# Reading a minibinder's interface with the ATP synthase epsilon chain

The target, a bacterial ATP synthase epsilon chain: MKLQILTPKKVVLEEEIESITAPAKDGEITVLAHHTPLFTLLKEGIVKIKHDAKETFLSIGSGYLETDGKKVYLLVSSAYHQDEIDESELTKAHEEAKKKVKEAPTDKERHEAMATLRKSLIDIKLLQKVKKTKRSI

The starting design, a 69-residue minibinder: HHGGEEEEEEYRRFIIGRLYTRRLMAILEKDLSAEMKRAVLNMLREALEEAEGPLREFIEDKIREVESQ

Co-folded model of the target and the binder:
Amino acid sequence: MKLQILTPKKVVLEEEIESITAPAKDGEITVLAHHTPLFTLLKEGIVKIKHDAKETFLSIGSGYLETDGKKVYLLVSSAYHQDEIDESELTKAHEEAKKKVKEAPTDKERHEAMATLRKSLIDIKLLQKVKKTKRSI
Amino acid sequence: HHGGEEEEEEYRRFIIGRLYTRRLMAILEKDLSAEMKRAVLNMLREALEEAEGPLREFIEDKIREVESQ
């Protein structure tokens, strides 16, 4: 099954895969080869890809998933492959998001800042998975 | 040649940006809930914010097309 993960600026991933697990709006879903045609919104979260008995993780922003059983498209606002993560940049972004929540002048701006903070925690969670993978158990 | 790699990157961004936008337009032709339509339109607007030159014009045209319906 061919997977493409796109943002507006780049193809983040293009591979043959066995399965993809993604955070759909109504709950986590797993798509296998020959899945019935599916279209669903994605929320921010961690994507897991299986190929050759190996697991690869990405963090994503919101978007959608589309499949016809032969191809899978993820179109997302952002995506970080586990190999592209920079620990210092993610730590800094997380700290900045915390400050924005604390300094938000209105309930609307605080709500938006809370969403940014939530996304930064997802990216930190991906970073922790990458550290675990590098240690190779 | 100094500009070759940058020109290839700009061309690649243009191709990818058009592909992304065309996929979003195809989704908008489906029978979507108001929530899903709004989410896809927001994705188009986000793509527009990052777009330049011919890609920006292409995305603007597609947004205008959707908004006129």

The site spans several target strands and neighbouring loops. On the binder's first helix, Y20 lies against target L6, T7, P8 and L75, while R23 pairs with target E66. On the second, M36, A39 and M43 cover a patch formed by target F39, L41 and Y64, and E35 and E50 pair with target K25 and K9.

Every structure and binding effect here is a computer model's judgement of the interface, not a measurement. Each mutant is made from the working design, the best so far, and compared with it. Mutations always refer to the binder.

## Y20→W

Does binding survive Y20→W intact?

Prediction: Yes, intact. Tryptophan keeps tyrosine's contacts with target L6, T7, P8 and L75 and adds a hydrogen bond to the backbone of target V76. Other contacts shift, including L19 leaving target L6, so gains and losses may cancel. Tyrosine stays.

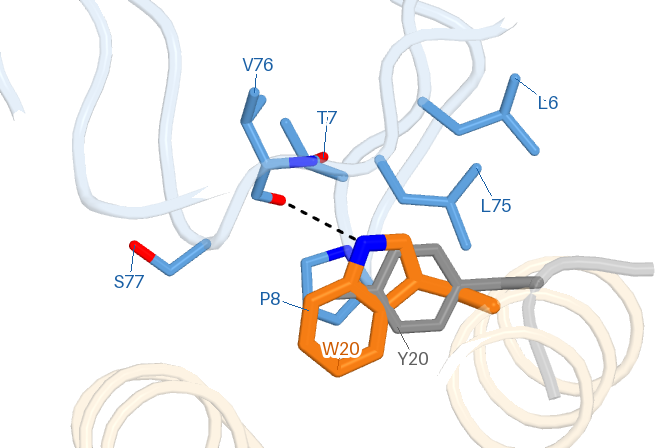
Y20→W beside target L6, T7, P8, L75 and V76, with the old side chain gray, the new one orange and target residues blue. These views use one predicted model apiece and draw its polar contacts as dashes; some don't hold up in repeat predictions, and the text doesn't count them.

## I16→V + Y20→I

How does I16→V + Y20→I affect recognition of the target?

Prediction: Recognition suffers, and the binder cannot be placed reliably. Both side chains shrink: I16 had rested on target K10 and V11, and Y20 beside target P8. Lost packing is a plausible cause, though either mutation could be responsible.

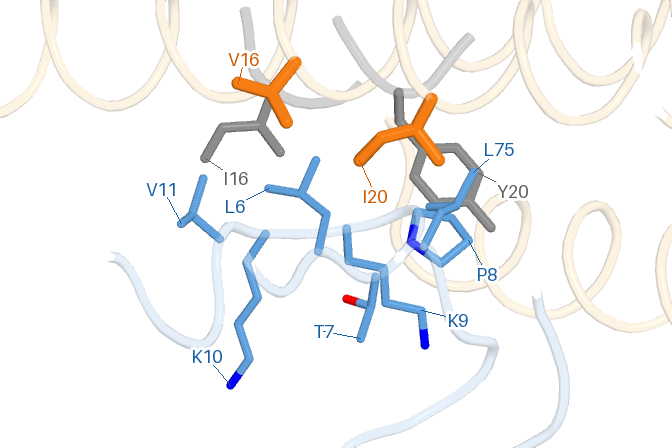
I16→V + Y20→I near target L6, P8, K10, V11 and L75.

## A39→G

Does the A39→G mutant bind less or more avidly than the working design?

Prediction: Equally avidly. Alanine's methyl group touches target L41, whereas glycine only grazes target Y64. Binder M36 and V40 pick up contacts with that tyrosine as R23 and L24 lose some, perhaps evening things out. Alanine stays.

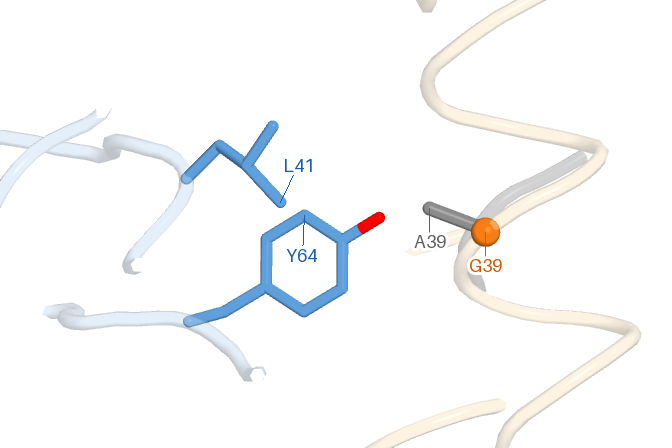
A39→G beside target L41 and Y64.

## Y20→R + A39→I

Does Y20→R + A39→I weaken or strengthen binding?

Prediction: It weakens binding sharply, leaving no dependable pose. Arginine brings charge to the largely nonpolar surface around target L6 and L75, and isoleucine adds bulk where alanine met target L41. Either could disrupt the fit.

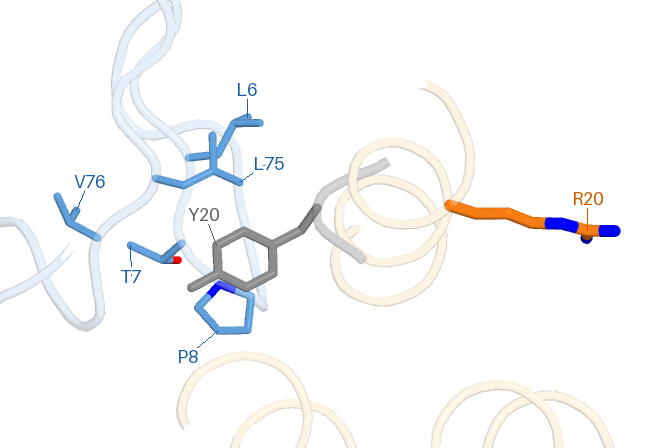
Y20→R, laid onto the earlier design's pose, near target L6, T7, P8, L75 and V76.

## L48→A + E50→D

Does L48→A + E50→D give better affinity than the working design has?

Prediction: No, about equal affinity. Position 48 makes no lasting target contact with either side chain. The shorter aspartate at 50 only brushes target K9, giving up glutamate's salt bridge at no evident cost. Neither mutation is kept.

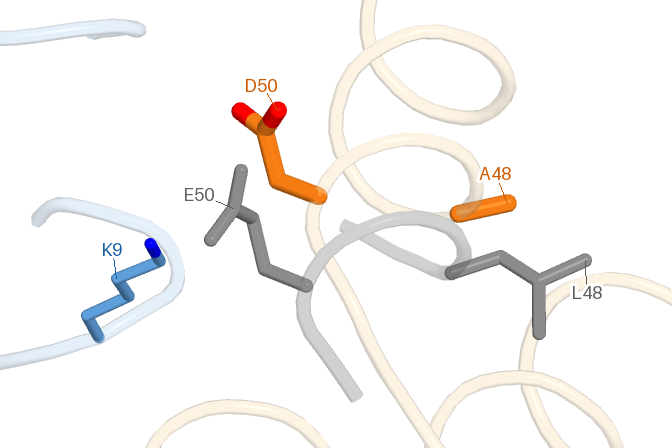
L48→A + E50→D, with target K9.

## Y20→R + R23→E

Should Y20→R + R23→E be considered a gain-of-binding mutant?

Prediction: No, it loses a great deal of binding, and its placement is uncertain. Besides removing the ring at 20, it puts a negative charge where R23 paired with target E66 and lay across target Y73 and L75. Repulsion may contribute, but the mutations cannot be separated.

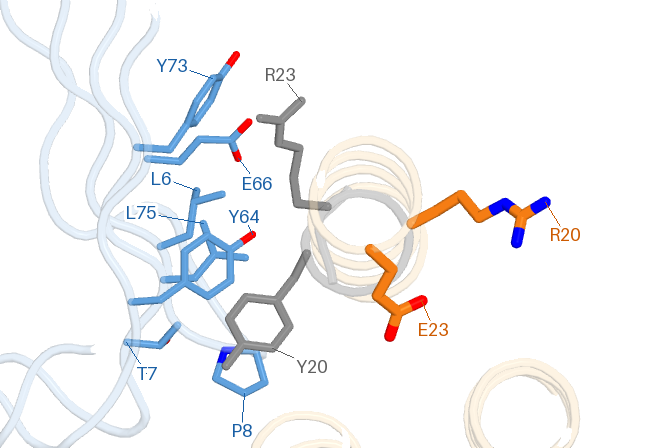
Y20→R + R23→E, laid onto the earlier design's pose, near target L6, P8, E66, Y73 and L75.

## Y20→M + E46→A

Does binding hold up under Y20→M + E46→A?

Prediction: No, it weakens, with no convincing bound arrangement. E46 only skimmed target S77, so suspicion falls on trading Y20's broad, rigid ring for a flexible chain, although this pair cannot prove it.

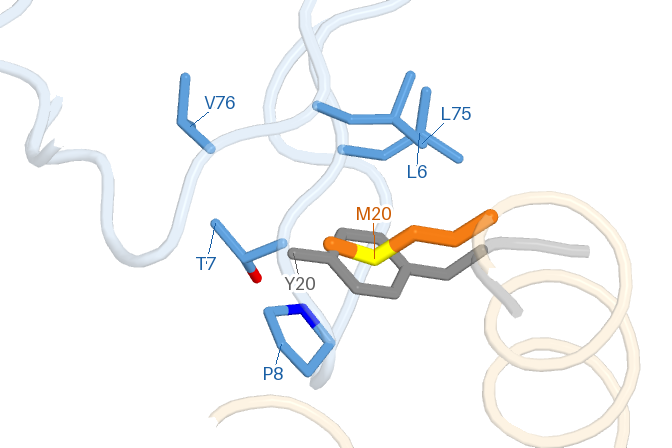
Y20→M near target L6, T7, P8, L75 and V76.

## L28→Y

What does L28→Y do to recognition?

Prediction: Recognition looks essentially the same. Neither residue at this first-helix position consistently reaches the target, and binder L32 slips off target F39 without apparent penalty. Leucine stays.

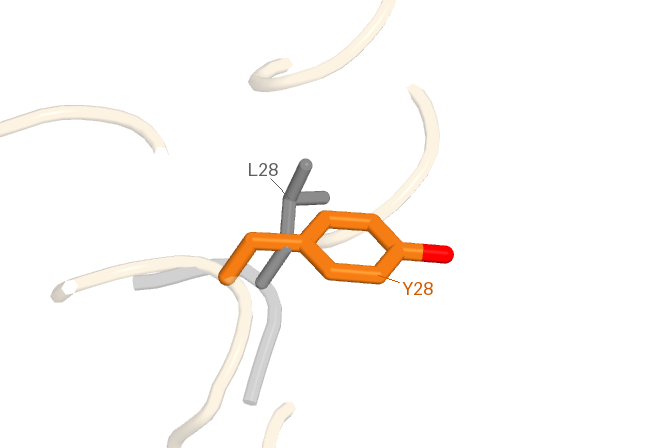
L28→Y, with no target residue close enough to draw.

## V40→I + M43→L

Is V40→I + M43→L a less or more avid binder than the working design?

Prediction: More avid. Valine had no stable target contact, but isoleucine, one carbon larger, reaches target Y64. Leucine at 43 keeps methionine's contact with target G63 while letting go of target Y64 and L75. The pair may fit this nonpolar patch more snugly, and both mutations enter the working design.

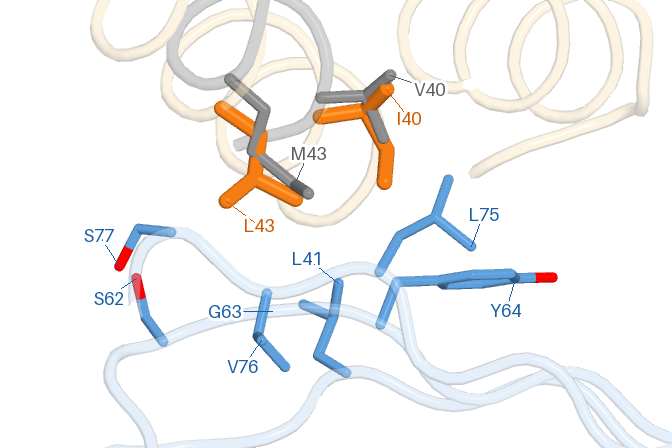
V40→I + M43→L near target G63, Y64 and L75.

## L24→M + E35→M

Is binding weaker or stronger with L24→M + E35→M?

Prediction: Weaker, and the model finds no trustworthy pose. L24 had been nestled against target L75, and methionine at 35 cannot replace glutamate's salt bridge to target K25. Either change could explain the drop.

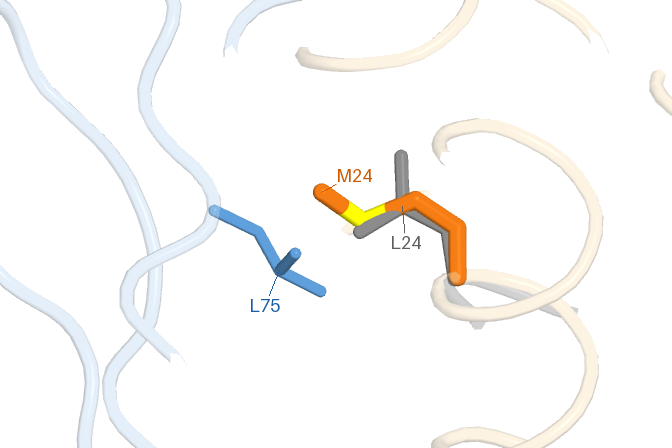
L24→M beside target L75.

## E35→W + M36→Y

Does E35→W + M36→Y improve affinity?

Prediction: No, affinity is poorer and the docking is in doubt. The charge partner for target K25 disappears again, and large rings may crowd the area where M36 met target F39 and L41.

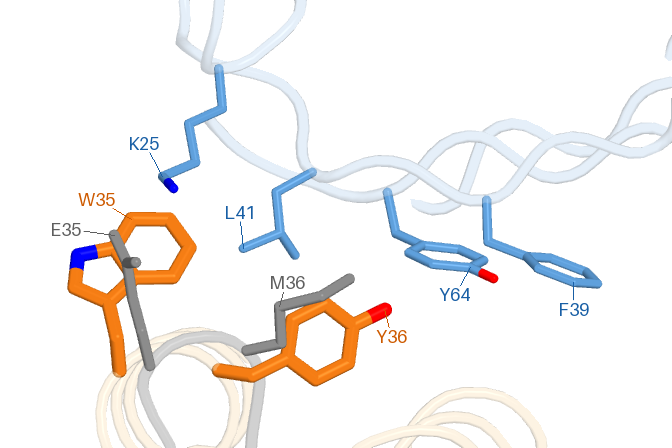
E35→W + M36→Y near target K25, F39, L41 and Y64.

## K30→R

Does K30→R count as a gain-of-binding mutation?

Prediction: Yes, it gains binding. Lysine, late in the first helix, leans on target F39; arginine instead forms a salt bridge with target E66. The charge is unchanged, so arginine's longer reach and broader hydrogen-bonding tip probably matter. R30 joins the working design.

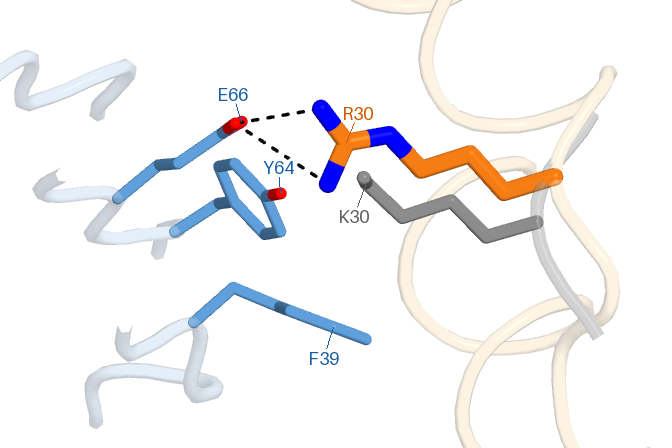
K30→R near target F39, Y64 and E66.

## Y20→W

Does binding survive Y20→W now that the working design has I40, L43 and R30?

Prediction: No, it weakens greatly. Tryptophan touches the same target residues as tyrosine, now including V76, and hydrogen-bonds to the backbone of target L6 and V76. L19 leaves target L6, but that also happened when this swap was neutral. The contacts do not explain the loss.

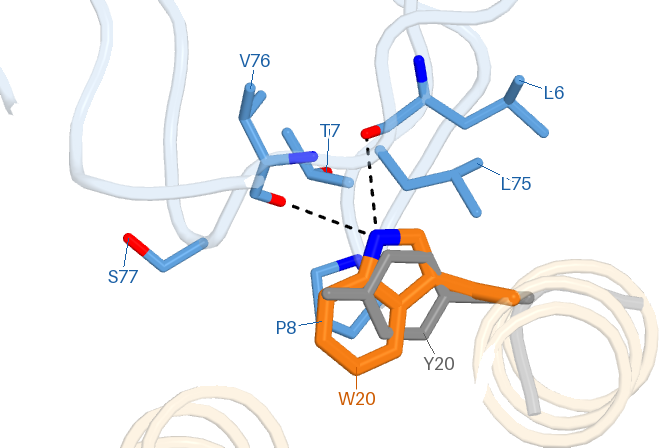
Y20→W beside target L6, T7, P8, L75 and V76.

## R23→H + E46→Y

How well does R23→H + E46→Y recognise the target?

Prediction: Less well. Histidine still rests on target Y73 and L75 but lacks the hydrogen bond that arginine makes to target Q4 in the working design. Tyrosine at 46 settles against target S77, which glutamate only skimmed. The lost bond may matter, though neither mutation is isolated.

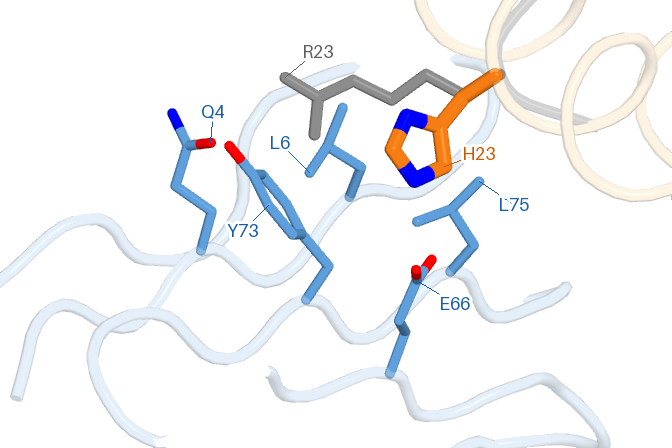
R23→H near target Q4, L6, E66, Y73 and L75.

## Y20→V

Does Y20→V bind less or more avidly than the working design?

Prediction: Far less avidly, with no reliable pose. Here position 20 alone is responsible. Valine is nonpolar but probably too short to span the surface from target L6 and P8 to L75 and V76.

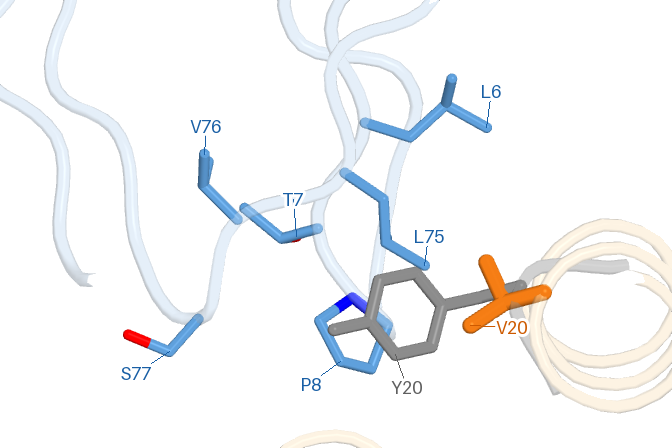
Y20→V near target L6, T7, P8, L75 and V76.

## Y20→M

Does Y20→M on its own weaken or strengthen binding?

Prediction: It weakens binding severely, and the binder again has no clear position. Methionine offers more length than valine but no flat face, suggesting that the surface around target P8 and L75 needs shape as well as hydrophobicity.

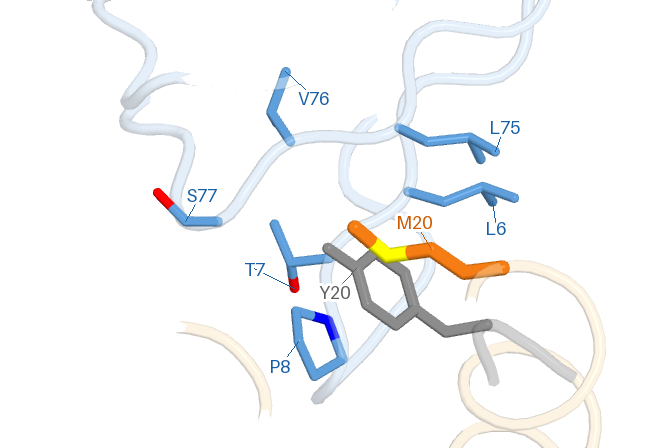
Y20→M near target L6, T7, P8, L75 and V76.

## E46→R

Does E46→R raise affinity above the working design's?

Prediction: No, it lowers affinity. Both side chains only brush target S62 and S77, and binder I27 even gains a contact with target F39. The contacts offer no explanation, though the charge reversal may be unfavorable. Glutamate stays.

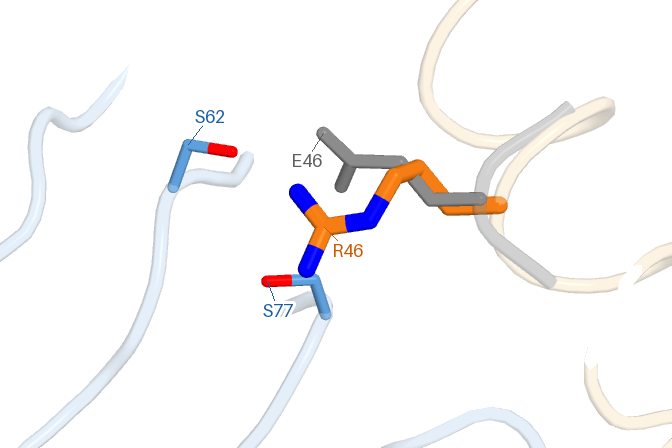
E46→R near target S62 and S77.

## M36→H + E50→D

Is M36→H + E50→D a gain-of-binding mutant?

Prediction: Yes, it gains binding. Histidine keeps methionine's contact with target F39 and exchanges target L41 for Y64, which it both packs against and hydrogen-bonds to. Aspartate forms a salt bridge with target K9, which glutamate merely touches in the working design. Binder R23 also regains its pairing with target E66. These polar links may explain the gain, which belongs to the pair, and both mutations are kept.

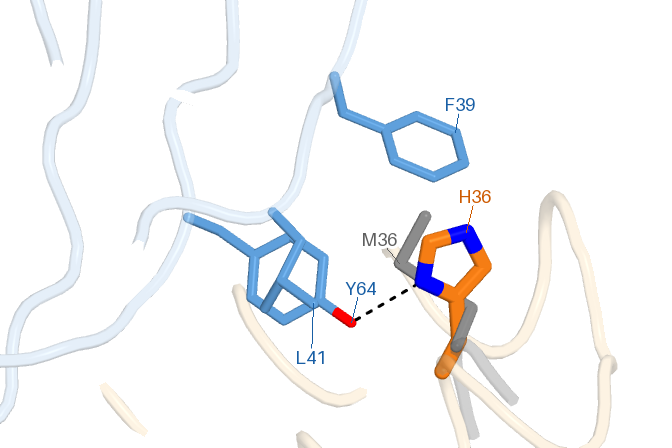
M36→H beside target F39, L41 and Y64.

## Y20→W + E57→A

Does binding come through Y20→W + E57→A intact?

Prediction: Yes, intact. Tryptophan covers the same target residues as tyrosine and hydrogen-bonds to the backbone of target V76, while binder R30 pairs with target E66. Position 57, on the third helix, has no steady contact either way. Why tryptophan is tolerated again is unclear, and neither mutation is kept.

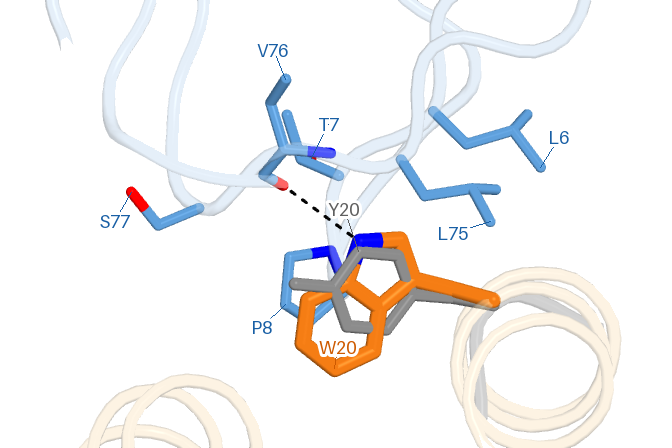
Y20→W beside target L6, T7, P8, L75 and V76.

## The final design

The best design carries K30→R + M36→H + V40→I + M43→L + E50→D. It is predicted to bind far better than the start, with a confidently modelled interface.

Its sequence: HHGGEEEEEEYRRFIIGRLYTRRLMAILERDLSAEHKRAILNLLREALEDAEGPLREFIEDKIREVESQ

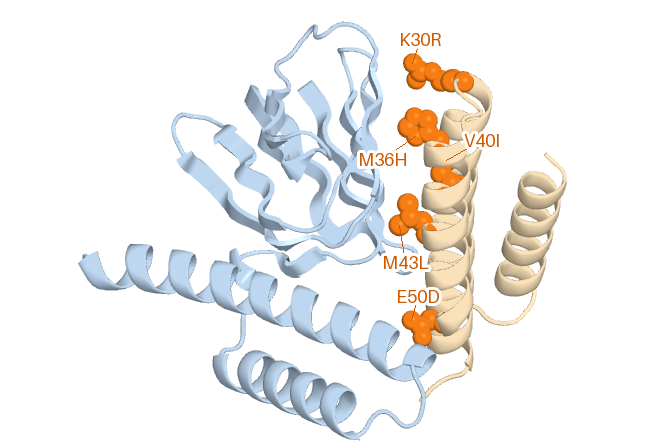
The final complex, with the target pale blue, the binder pale orange and side chains that differ from the start as orange spheres.

## What this target wants

The predictions favor tyrosine at binder position 20, against target L6, T7, P8, L75 and V76, with nonpolar I16, L19, L24 and I27 along the same helix. Every mutant with a nonaromatic residue at 20 fares worse, and tryptophan ranges from neutral to very costly depending on the surrounding sequence.

Around target G63 and Y64, they favor the aliphatic pair I40 and L43, alongside a small residue at 39 and the hydrogen-bonding ring of H36, which arrives together with D50.

They also favor complementary charges: E35 for target K25, an acid at 50 for target K9, and arginines at 23 and 30 near target E66. In the final model R23 holds that salt bridge while R30 rests on target F39, so the exact pairing seems flexible.

The predictions argue against arginine at 46 and, less certainly because only double mutants test them, against replacing R23 or E35 or adding bulk at 39. Changes at 28, 48 and 57, which make no steady contact with the target, bring no predicted benefit.